User: The target is a polymer-forming cytoskeletal protein from a Leptospiraceae bacterium.

Target sequence: MYESKKFTKLGKSLTISDNQITVDEDLFIDCNVNASRIEANNKTIVIGENATVTGEIHGRVVQIIGKLTGNVNADHLIQIEETAELHGDVAAPLIKLASRCRFYGQINYT

Starting antibody Fv, with heavy (HC) and light (LC) chains each numbered sequentially: VH: QVQLQQSGAELMKPGASVKISCKATGYDILLSYMEWVKQRPGHGLEWIGEIDPSTGDTNYNEKFKGKATFTADTSSNTAYMQLSSLTSEDSAVYYCARVSKNYYNREPYWGQGTSVTVSS VL: DIKMTQSPSSMYASLGERVTITCKASQDVDDYLSWFQQKPGKSPKTLIYRTTSLADGVPSRFSGSGSGQDYSLTISSLEYEDMGIYYCLQQYSYSSTFGSGTKLEIK

Advisor: All structures and binding changes here are computed predictions, not laboratory measurements.

User: What happens with K to R at HC position 101 and Y to F at 103?

Advisor: Predicted affinity is much lower. HC K101 originally forms a salt bridge with target D26 and a hydrogen bond with T44, while HC Y103 lies against target K9 and F28. The variant has no reliable pose, so neither the bulkier cation nor the missing hydroxyl can be singled out.

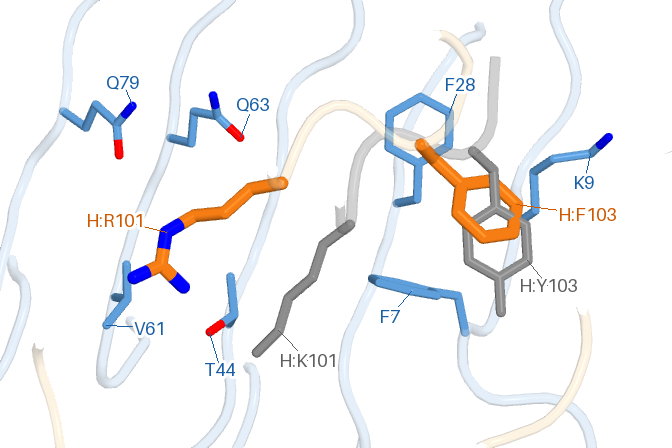
Replacements at HC 101 and 103 near target F7, K9, F28 and T44, with old side chains gray, new ones orange and target residues blue. Only one of the repeated predictions is pictured each time, with dashes for its possible hydrogen bonds; the text follows the consensus of the predictions, so the two can differ.

User: How about S to T at HC position 54 with Y to F at LC position 32?

Advisor: Computed binding is about level, so the starting design remains the running best. HC T54 keeps serine's backbone hydrogen bond with target R60 and adds packing against R60 and V61, without evident benefit. Neither residue at LC 32 makes steady contact.

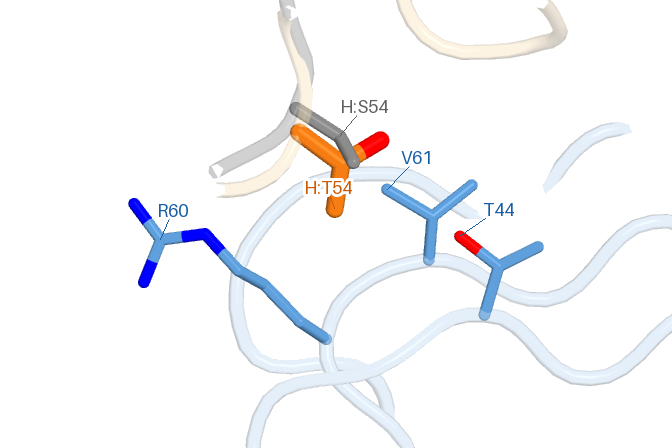
S to T at HC 54, beside target T44, R60 and V61.

User: Take D to E at HC position 52, Y to F at 104 and R to H at 106, plus S to N at LC position 93.

Advisor: The modelled interaction gets far weaker. Beforehand, HC D52 and R106 sit near like charges, target D26 and K5 respectively. HC Y104 rests on target K9, F28 and D30, and LC S93 grazes target E3 and K5. The variant cannot be placed confidently, leaving the cause unresolved.

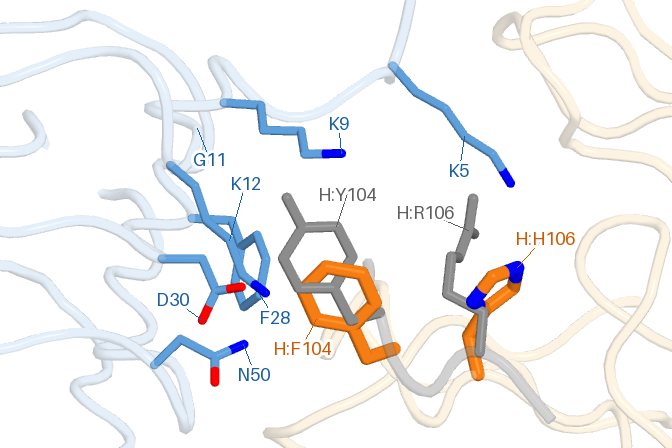
Y to F at HC 104 and R to H at 106, near target K5, K9, F28 and D30.

User: And Y to H at HC position 33 and S to I at 54, with Q to Y at LC position 27 and D to M at 28?

Advisor: These are predicted to diminish binding sharply, leaving no dependable pose. Both original LC residues lack steady contacts, whereas HC Y33 packs against target F7 and hydrogen-bonds to D26. The shorter histidine may not reach D26, and isoleucine may crowd the HC 54 contact with target R60.

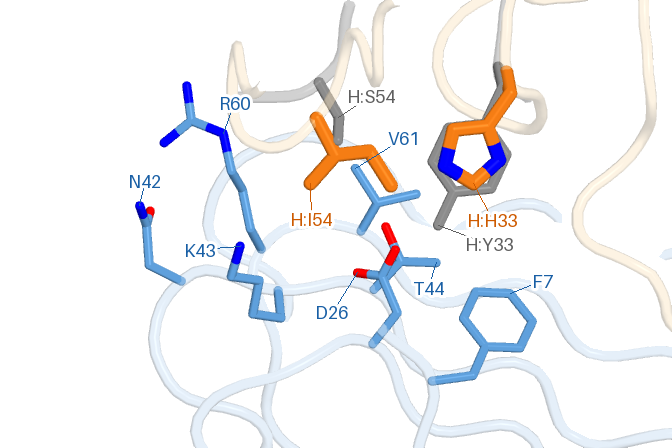
Replacements at HC 33 and 54, overlaid on the earlier pose near target F7, D26 and R60.

User: What about Y to G at LC position 92 and S to H at 95?

Advisor: Predicted affinity is higher, and this becomes the running best. The contacts do not explain why: LC Y92 gives up packing on target Y2 and a backbone hydrogen bond with K5, and neither new residue makes steady contact. Glycine may let the loop settle differently.

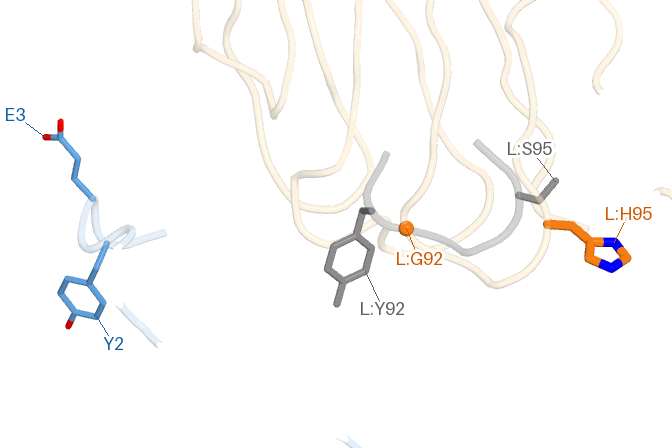
Replacements at LC 92 and 95, near target Y2 and E3.

User: Suppose the HC takes D to H at position 52, K to V at 101, N to L at 102 and Y to V at 103.

Advisor: Computed binding goes down steeply, and the pose becomes uncertain. Valine cannot reproduce the bonds from HC K101 to target D26 and T44, and offers less surface than HC Y103 for target K9 and F28. Those losses are plausible causes, though the HC residues beside target I65 and D26 change too.

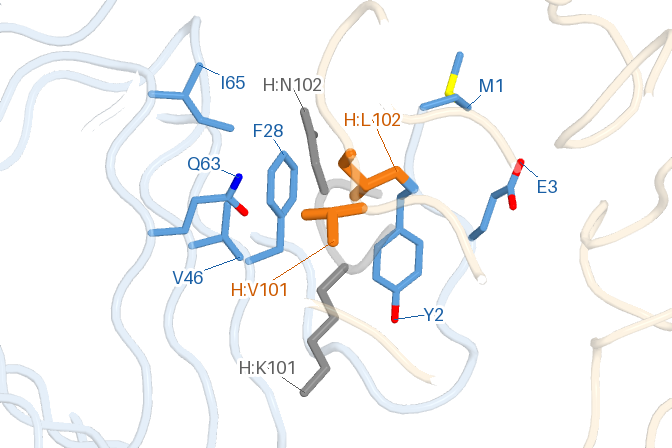
K to V at HC 101 and N to L at 102, with target F28, V46, Q63 and I65.

User: What comes of L to G at HC position 30 and Y to P at 104?

Advisor: The modelled interaction gets much weaker. HC L30 packs against target H76 and L77, whereas glycine only brushes T44 and V61. HC P104 still touches target F28, as tyrosine does. Lost hydrophobic packing or a constrained loop could each be responsible.

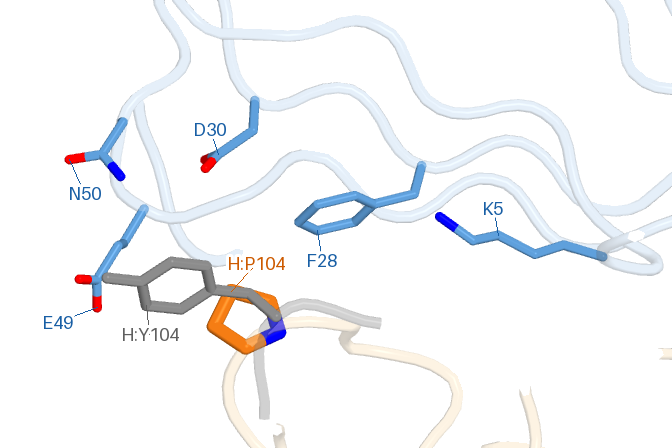
Y to P at HC 104, near target F28, D30 and E49.

User: Consider L to Q at HC position 30, S to Q at 54, N to M at 102 and Y to F at 103.

Advisor: Predicted affinity is far lower, with no trustworthy pose. The original residues meet target H76 and L77, R60, I65, and K9 and F28, respectively. Polar glutamine may suit the L77 patch poorly, but the four effects cannot be separated.

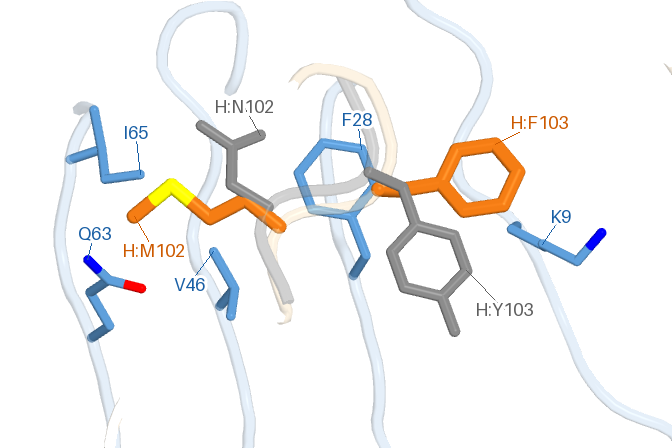
Replacements at HC 102 and 103, overlaid on the earlier pose near target K9, F28 and I65.

User: How do L to N at HC position 31 and N to V at 102 fare, with Y to D at LC position 32 and R to Y at 50?

Advisor: Computed binding goes down heavily, and no convincing pose emerges. In the running best, HC L31 covers target Q63, L77 and Q79, HC N102 meets target I65, and the two LC residues have little or no contact. Losing leucine's nonpolar surface is one possible cause.

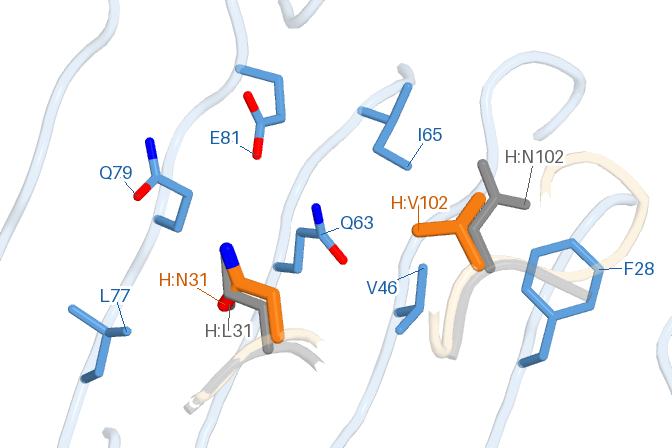
Replacements at HC 31 and 102, overlaid on the earlier pose near target Q63, I65, L77 and Q79.

User: What follows from Y to R at HC position 104 and Y to I at LC position 94?

Advisor: The pair is predicted to boost binding and becomes the running best. HC 104 trades packing on target F28 for a salt bridge with D30 and contact with E49, an acidic patch suited to arginine. LC I94 packs against target K5, where tyrosine has no steady contact in the preceding design. Either could contribute.

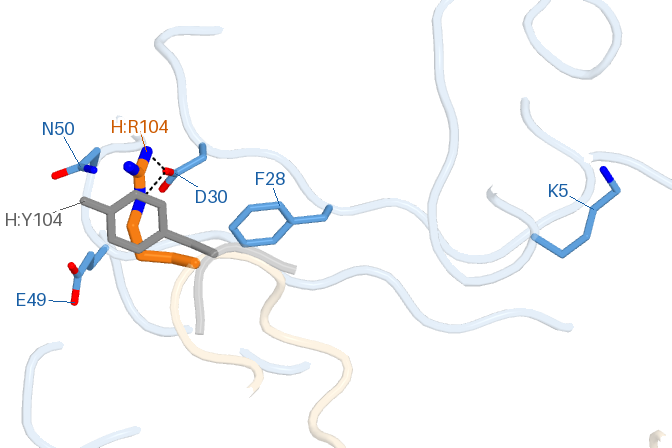
Y to R at HC 104, near target F28, D30 and E49.

User: On the LC, what about Y to E at position 32, T to I at 51, S to E at 53 and Q to L at 91?

Advisor: The modelled interaction gets stronger, so all four enter the running best. LC 32 loses faint contacts with target S4, F7 and K9, LC L91 newly grazes target K5, and the other two stay out of steady contact. The benefit may be indirect: HC Y103 gains packing and a hydrogen bond with target K9, and LC I2 now meets target Y2.

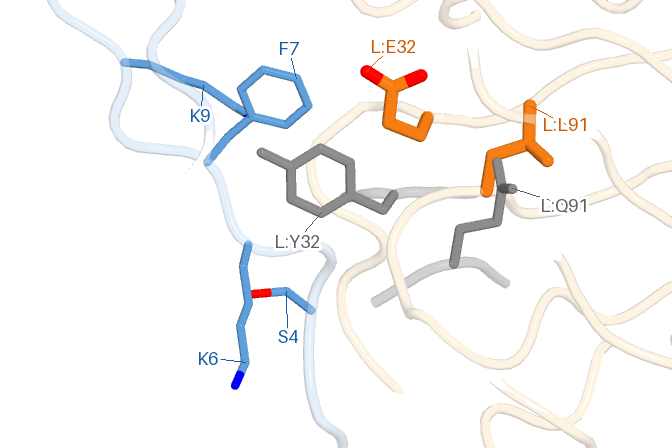
Y to E at LC 32 and Q to L at 91, near target S4, F7 and K9.

User: And R to H at HC position 106 with L to S at LC position 91?

Advisor: Predicted affinity is essentially unchanged, and the running best stands. Both positions lose a marginal contact with target K5, while LC E32 gains a salt bridge with target K9. The changes may be minor or may offset each other.

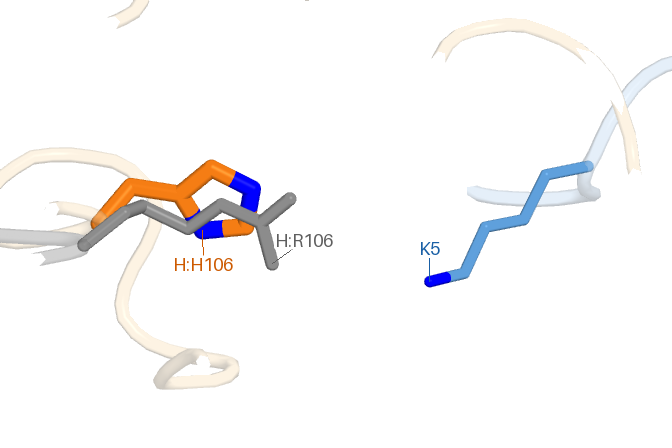
R to H at HC 106, beside target K5.

User: What does K to D at HC position 101 do alongside I to S at LC position 94?

Advisor: Computed binding goes down drastically, with no credible pose. Aspartate would put a negative charge beside target D26, where lysine forms a salt bridge. Serine also offers less surface than LC I94, which by now packs along target E3, S4 and K5 and shares a backbone hydrogen bond with E3.

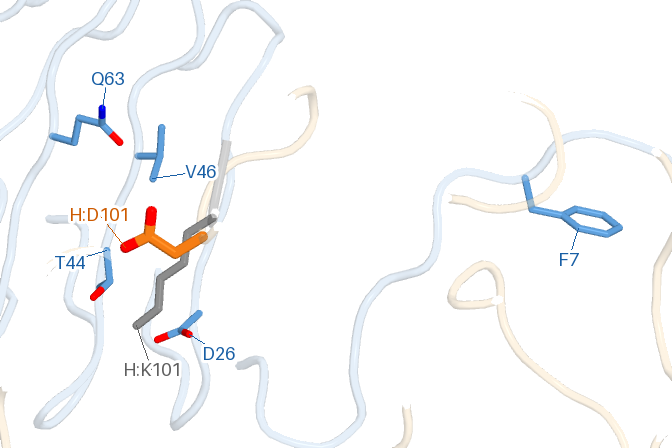
K to D at HC 101, near target D26 and T44.

User: How about Y to M at HC position 33 and D to Y at LC position 28?

Advisor: This variant is predicted to diminish binding. HC 33 loses its hydrogen bond to target D26, which methionine cannot supply, and LC 28 loses its backbone hydrogen bond with target Y2. The contacts of HC Y103 with target K9 and LC I2 with target Y2 also disappear, suggesting a wider loosening.

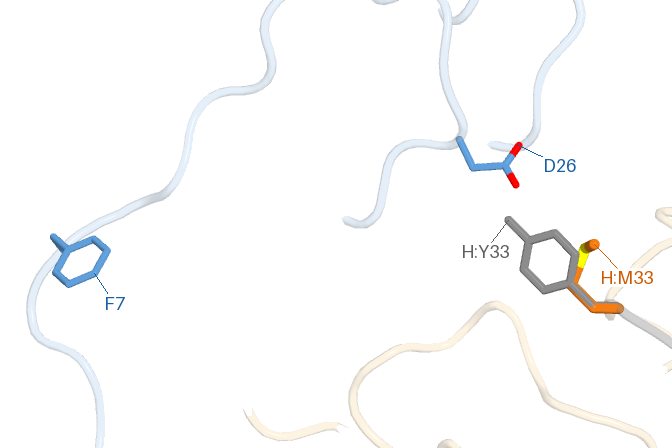
Y to M at HC 33, near target F7 and D26.

User: What happens with R to E at HC position 104 and G to Y at LC position 92?

Advisor: Predicted affinity is lower. HC E104 retains arginine's packing on target F28 and D30, but a like-charge pairing with D30 replaces the salt bridge. LC Y92 packs against target K5, which glycine only skims, while the backbone hydrogen bonds from LC D28 to target Y2 and LC I94 to target E3 vanish. Both replacements may cost something.

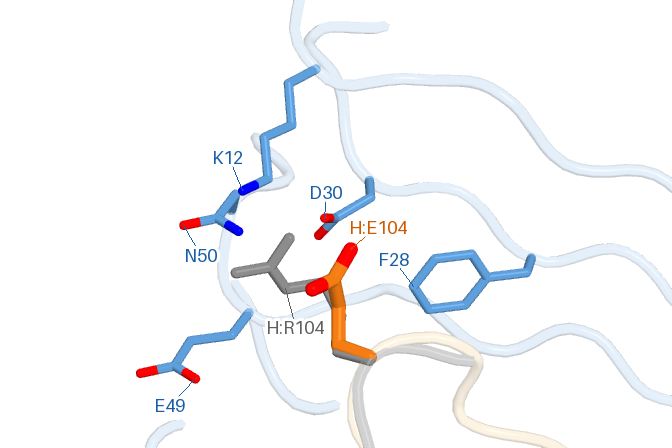
R to E at HC 104, near target F28, D30 and E49.

User: Which design is best overall, and what does this target want?

Advisor: The best carries HC R104 and LC E32, I51, E53, L91, G92, I94 and H95, with much higher predicted affinity than the start.

Its sequence: VH: QVQLQQSGAELMKPGASVKISCKATGYDILLSYMEWVKQRPGHGLEWIGEIDPSTGDTNYNEKFKGKATFTADTSSNTAYMQLSSLTSEDSAVYYCARVSKNYRNREPYWGQGTSVTVSS VL: DIKMTQSPSSMYASLGERVTITCKASQDVDDELSWFQQKPGKSPKTLIYRITELADGVPSRFSGSGSGQDYSLTISSLEYEDMGIYYCLQLGSIHSTFGSGTKLEIK

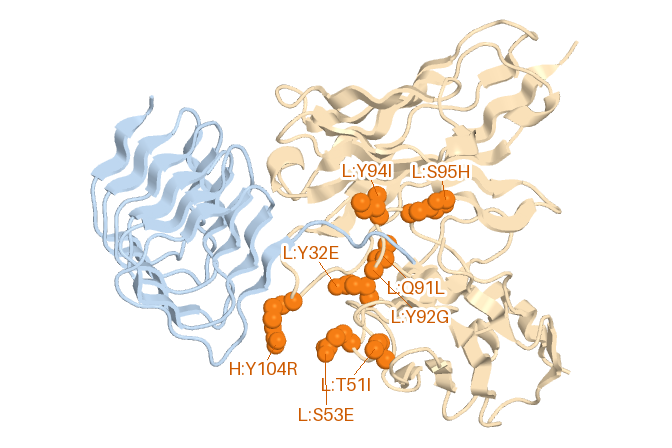
The final complex, with the target pale blue, the binder pale orange and changed side chains as orange spheres.

The predictions favor matching the target's charges: HC K101 against target D26 and HC R104 against target D30. Acidic HC residues meet target lysines, with E35 and E50 at K5, D57 at K43 and D28 at K96, though none of these is varied. LC D30 likewise pairs with target K9.

They also favor leucines at HC 30 and 31 over target L77, and tyrosines at HC 33 and 103 for hydrogen bonds to target D26 and K9. A small LC 92 and an aliphatic LC 94 appear to suit the target's N-terminal stretch.

Because replacements come in groups, individual preferences remain inferences. The predictions argue against acids at HC 101 or 104, glycine or polar residues at HC 30 and 31, and giving up the hydroxyls at HC 33 and 103.